The starting design is a 68-residue helical minibinder against an ester cyclase from Xanthocytophaga.

Target sequence: MKDHQTEGLVRGISPEERNTIHSFYNLFATRDFTLLDQILATDWEDIPLAPGQQAGAAGFKDLVLNFTAMFPDIMITILDIVGAEGKVGVRAQLSFTHTHEFMGMQASNKKVVIALHEFHYLEKGKIVKTWHLEDWMSMLFQTGSWPVE

Starting binder: SESERQIARLEFLQYAIFQSNETPEERREAARQLARHLRRTIADPESSPEVKAAARRILRYLLRYLAQ

On binder helix 1, Phe12, Leu13 and Ala16 cover a hydrophobic patch that includes target Met103, Met105, Trp136, Met137 and Leu140. From binder helix 2, Ala30, Gln33 and Leu34 gather around target Trp146. All structures and binding outcomes here are computed, and none has been measured.

Each candidate modifies the working design, the best so far, and its substitutions carry forward only if the prediction improves.

## Candidate 1

Arg9→Ser, Arg36→Leu and Arg40→Tyr sharply reduce predicted target engagement. Binder Arg9 originally lies against target Gly104 and binder Arg40 against target Glu149, while binder Arg36 has no steady partner. Losing long, positive side chains near the target's acidic end may matter, but the candidate cannot be placed reliably.

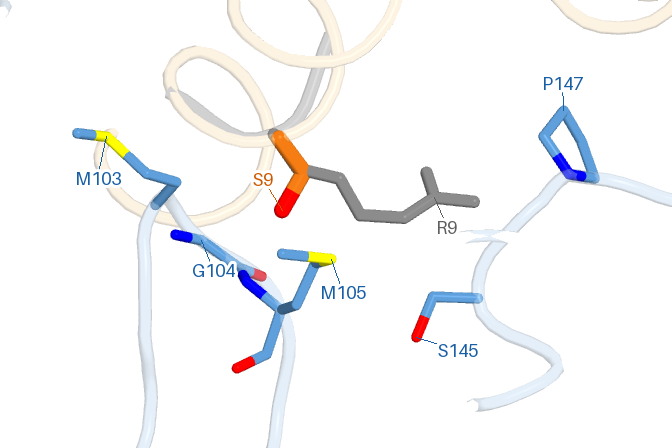
Arg9→Ser overlaid on the earlier pose near target Gly104 and Ser145, with the old side chain gray, the new one orange and target residues blue. Here and below, any dashes link polar atoms that lie close in one sampled model; the text follows the consensus of the predictions, so the two can differ.

## Candidate 2

The Gln19→Leu, Ala30→Phe and Gln33→Trp variant shows much weaker predicted binding. The binder adopts a different pose: positions 30 and 33 leave target Trp146 for the area around target Lys87, and position 19 loses target Leu133. Two added aromatic rings may be too bulky for the original site.

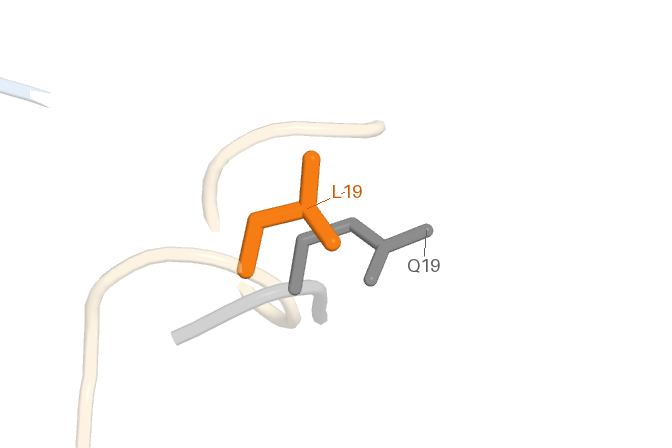
Gln19→Leu, with the old binder overlaid on the new pose and no target residue close enough to draw.

## Candidate 3

Predicted affinity following Leu59→Ala is essentially unchanged. Neither side chain makes steady target contact from this position on binder helix 3, which probably explains the tolerance.

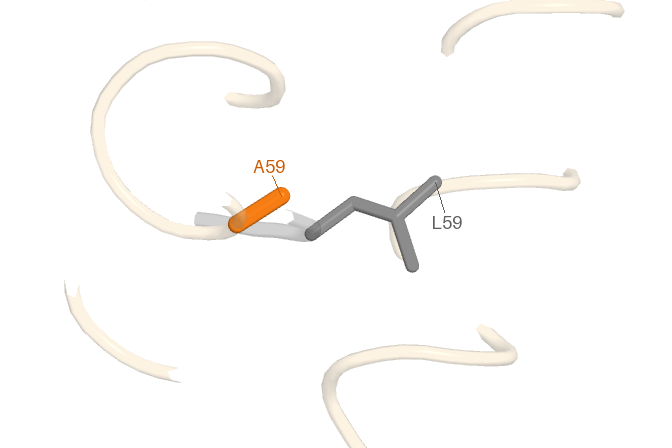
Leu59→Ala, with no target residue within drawing range.

## Candidate 4

With His37→Phe, computed affinity is similar to the working design's. Either ring rests on target Pro147 from binder helix 2, suggesting that both offer the flat face that proline tends to favor. The histidine stays.

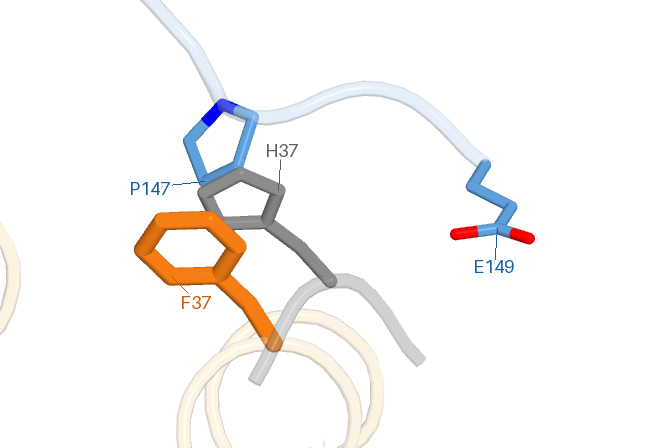
His37→Phe beside target Pro147 and Glu149.

## Candidate 5

Gln33→Glu leaves predicted engagement comparable. Both side chains lie against target Trp146 and hydrogen-bond to it. Their shared length and acceptor oxygen appear to matter more than charge.

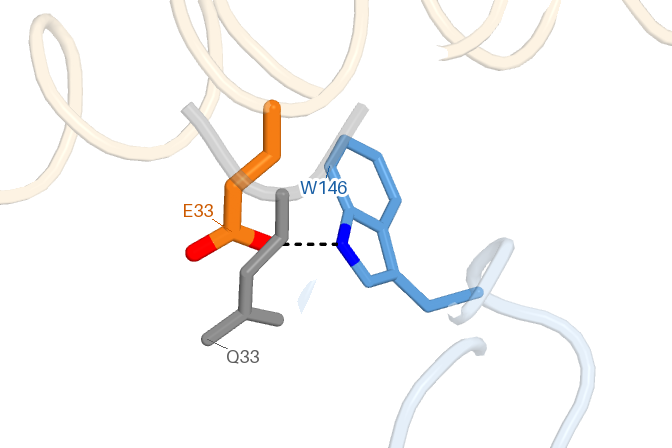
Gln33→Glu beside target Trp146.

## Candidate 6

The Phe12→Glu, Asn21→His and Ala30→Leu variant shows far poorer predicted binding. No dependable pose emerges. Binder Phe12 normally nestles among target Met103, Met105, Trp136 and Leu140, where burying a carboxylate should be costly, though the other substitutions may contribute.

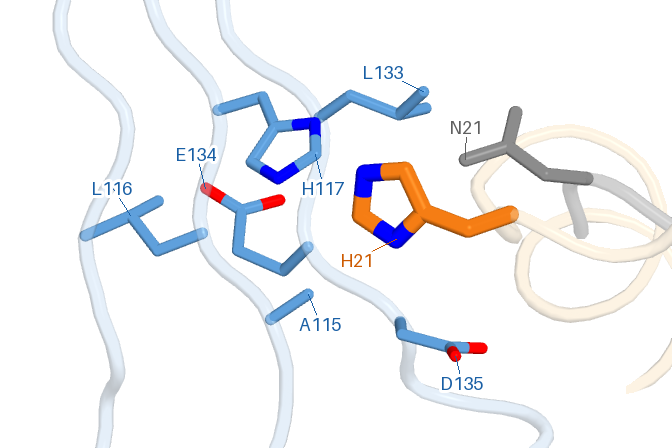
Asn21→His near target His117, Leu133 and Asp135.

## Candidate 7

Modelled affinity following Ala16→Leu turns out far lower. The alanine's methyl group on helix 1 fits against target Trp136 and Met137, and with leucine the binding geometry becomes uncertain. Although the surface is hydrophobic, it probably lacks room for a larger side chain.

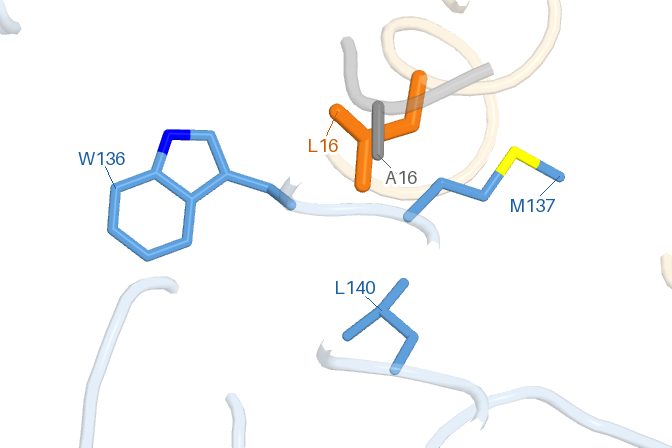
Ala16→Leu beside target Trp136, Met137 and Leu140.

## Candidate 8

With Phe12→Trp, Leu13→Gly and Arg36→Asn, predicted affinity falls far below the working design's. The model finds no convincing placement. Glycine removes the side chain that touches target Leu140, Trp146 and Pro147 and may loosen helix 1, while tryptophan could crowd the neighboring patch.

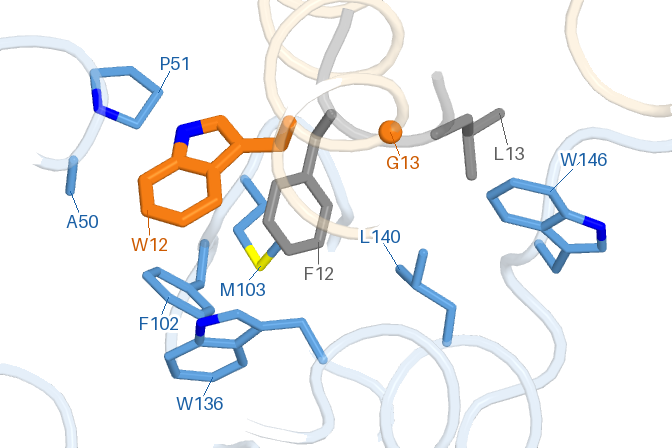
Phe12→Trp and Leu13→Gly near target Met103, Trp136, Leu140 and Trp146.

## Candidate 9

Arg9→Lys, Phe12→Tyr and Arg36→Ile greatly reduce predicted engagement. Binder Tyr12 keeps the phenylalanine's partners and adds target Phe102, and binder Lys9 gains a hydrogen bond to the target Ser145 backbone. Binder Leu34, however, loses target Trp146. Burying a hydroxyl may carry a cost, but the contacts do not explain so large a drop.

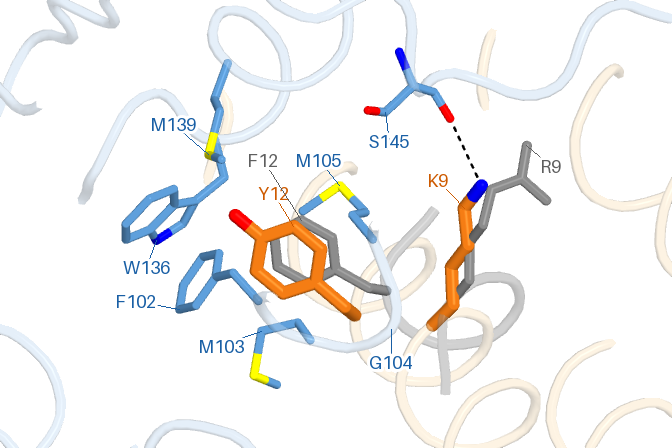
Phe12→Tyr and Arg9→Lys near target Phe102, Gly104, Trp136 and Ser145.

## Candidate 10

The Phe12→Trp, Ser20→Arg and Ala30→Val variant is predicted to bind far more weakly. Each substitution enlarges a side chain already touching the target, at its Trp136, Met137 and Trp146 respectively. Crowding is plausible, but there is no trustworthy pose to confirm it.

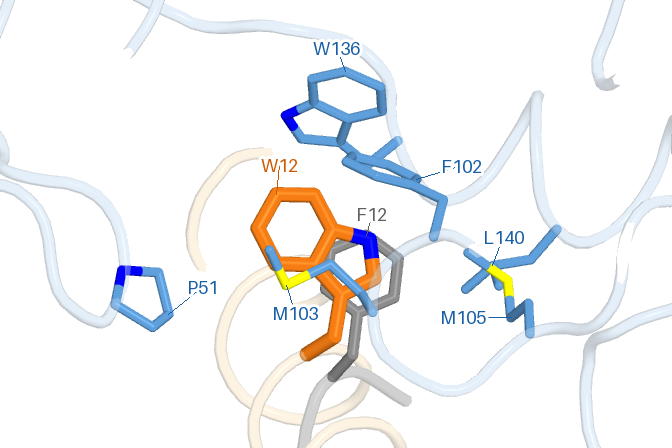
Phe12→Trp among target Met103, Met105, Trp136 and Leu140.

## Candidate 11

Computed affinity following Ala16→Phe, Ser20→Leu and Arg36→Tyr turns out much lower. The complex is poorly defined. Both small binder residues originally touch target Met137, and the result fits the tight space inferred at position 16 from candidate 7.

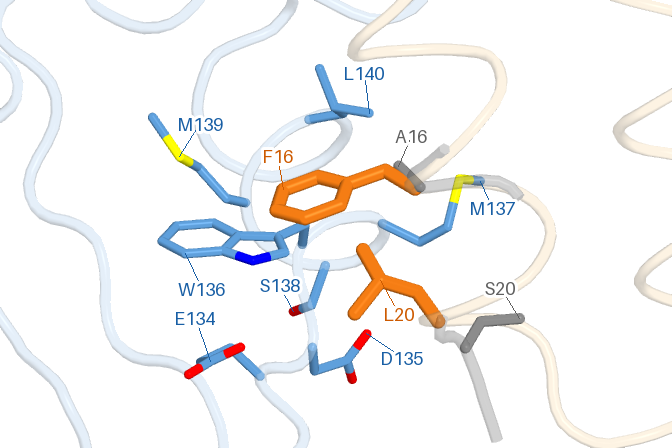
Ala16→Phe and Ser20→Leu overlaid on the earlier pose near target Trp136 and Met137.

## Candidate 12

With Arg5→Pro, Arg9→Trp and Arg40→Ser, expected affinity is far lower. The binder finds no reliable seat. In the working design, its Arg5 lies along target Glu101, Gly104 and Gln106 and hydrogen-bonds to that glycine's backbone. Proline cannot donate such a bond and may distort helix 1, though its effect is not separated from the others.

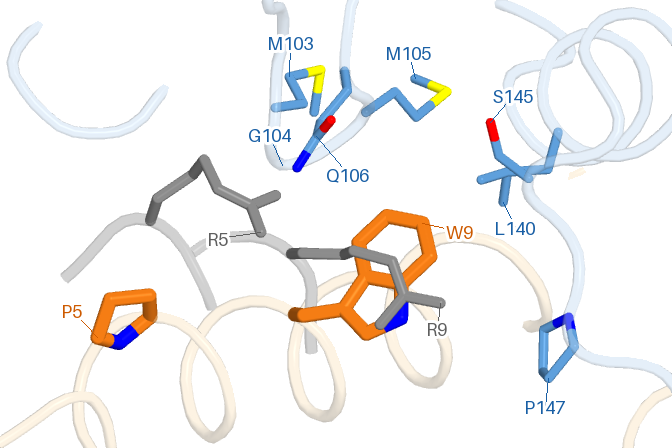
Arg9→Trp and Arg5→Pro near target Gly104, Gln106 and Ser145.

## Candidate 13

Asn21→Leu, Arg27→Gln and His37→Phe improve predicted engagement, and all three enter the working design. In the binder's loop, Asn21 only grazes target Leu133, whereas leucine settles against target His117, Leu133 and Asp135. Binder position 27 has no steady contact either way, and binder Phe37, neutral alone in candidate 4, stays on target Pro147. Added nonpolar packing from the loop is a plausible reason, but no candidate isolates it.

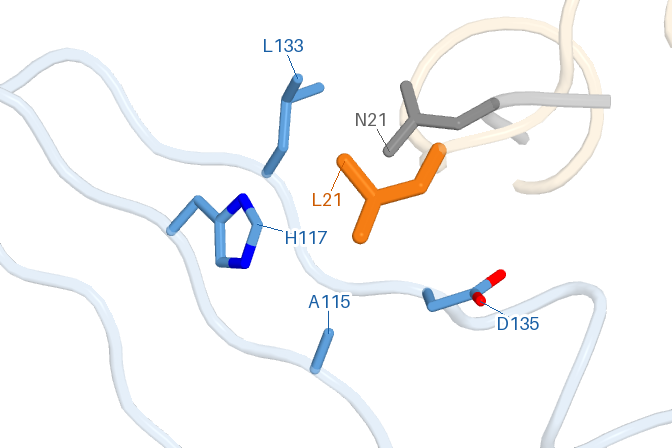
Asn21→Leu beside target Ala115, His117, Leu133 and Asp135.

## Candidate 14

The Ala8→Phe, Arg9→Ile and Tyr15→Asn variant shows greatly reduced predicted binding. Its position on the target is unresolved. It gives up the binder Tyr15 ring, which spans target Ala50, Pro51 and Trp136, and binder Arg9, which now hydrogen-bonds to the target Ser145 backbone. Either loss could matter, as could new bulk near target Met103.

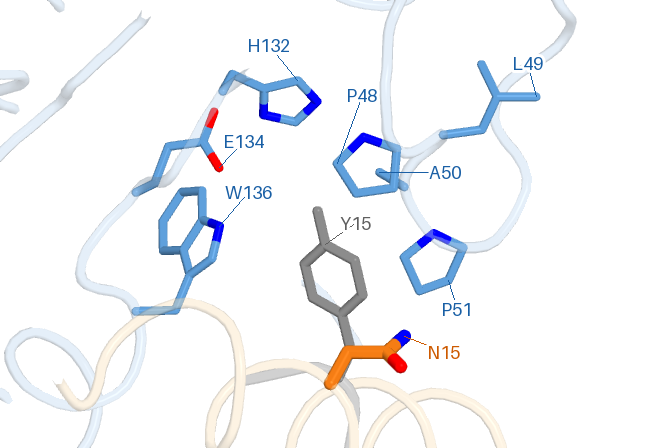
Tyr15→Asn overlaid on the earlier pose near target Ala50, Pro51 and Trp136.

## Candidate 15

Predicted affinity following Ala30→Arg turns out higher, and the substitution is kept. Alanine reaches only target Trp146, while arginine extends from helix 2 to target Met137 and Phe141 as well. Its long chain and flat guanidinium group probably cover these residues while leaving the charge near solvent. Binder Gln19 also gains hydrogen bonds to the backbone of target Glu134 and Met137, although binder Arg9 loses its bond to target Ser145.

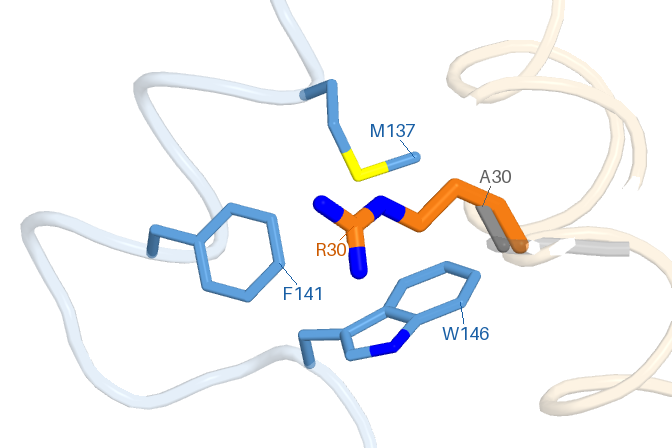
Ala30→Arg beside target Met137, Phe141 and Trp146.

## Candidate 16

With Ala8→Lys, Leu13→Tyr and Arg30→Pro, modelled affinity is lower than the working design's. Binder Lys8 meets target Met103, and binder Tyr13 adds a hydrogen bond to the target Ser145 backbone. However, binder Pro30 falls short of target Phe141, and binder Arg5 and Gln19 lose hydrogen bonds. These losses, perhaps with proline straining helix 2, seem to outweigh the gains.

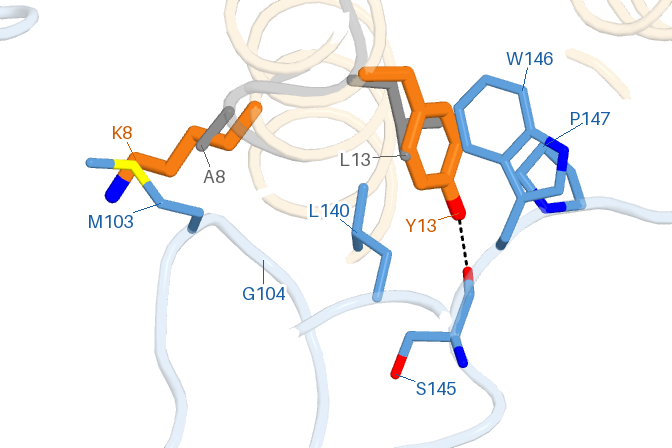
Leu13→Tyr and Ala8→Lys near target Met103, Ser145 and Trp146.

## Candidate 17

Arg40→Gln leaves predicted engagement about the same and is not kept. The arginine on helix 2 now only brushes target Val148, and glutamine has no steady partner, so little appears to depend on this position.

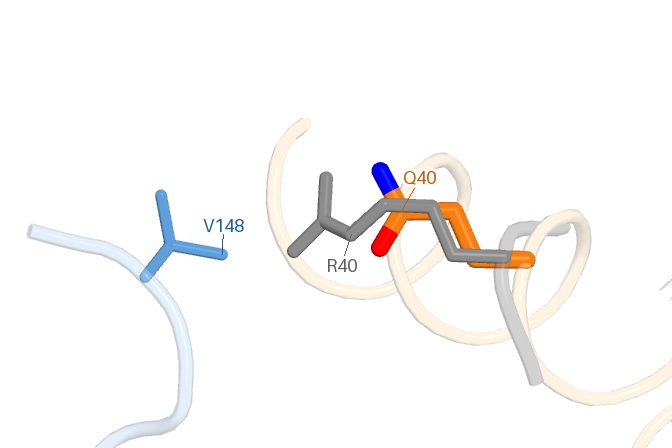
Arg40→Gln near target Val148.

## The resulting design

The best design is candidate 15, which carries Asn21→Leu, Arg27→Gln, Ala30→Arg and His37→Phe. Its predicted binding is far better than the starting design's, and its interface is modelled with confidence.

Final binder: SESERQIARLEFLQYAIFQSLETPEEQRERARQLARFLRRTIADPESSPEVKAAARRILRYLLRYLAQ

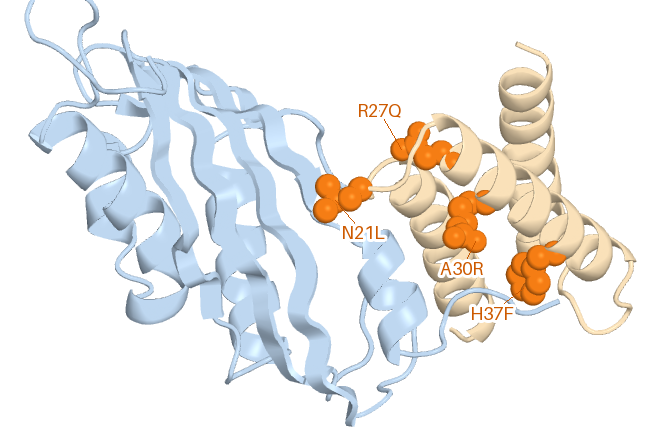
The whole final complex, with the target pale blue, the binder pale orange and side chains that differ from the start as orange spheres.

## What the predictions favor

The predictions favor a hydrophobic face on binder helix 1, with Phe12, Leu13, Tyr15 and a small Ala16 covering the region around target Trp136 and Leu140. Binder Arg5 and Arg9 flank it at target Gly104. In the best design's loop, Gln19 hydrogen-bonds to the target backbone, Ser20 stays small and nonpolar Leu21 reaches target His117 and Leu133.

On binder helix 2, they favor arginine at 30, spanning target Met137, Phe141 and Trp146. Glutamine or glutamate serves at 33, and histidine or phenylalanine at 37.

The clearest thing to avoid is extra bulk at binder position 16. Replacing binder Phe12 or Arg9, putting proline or glycine in the contacting helices, and placing aromatic rings at both 30 and 33 also accompany weaker predicted binding, though these are only tested in combinations.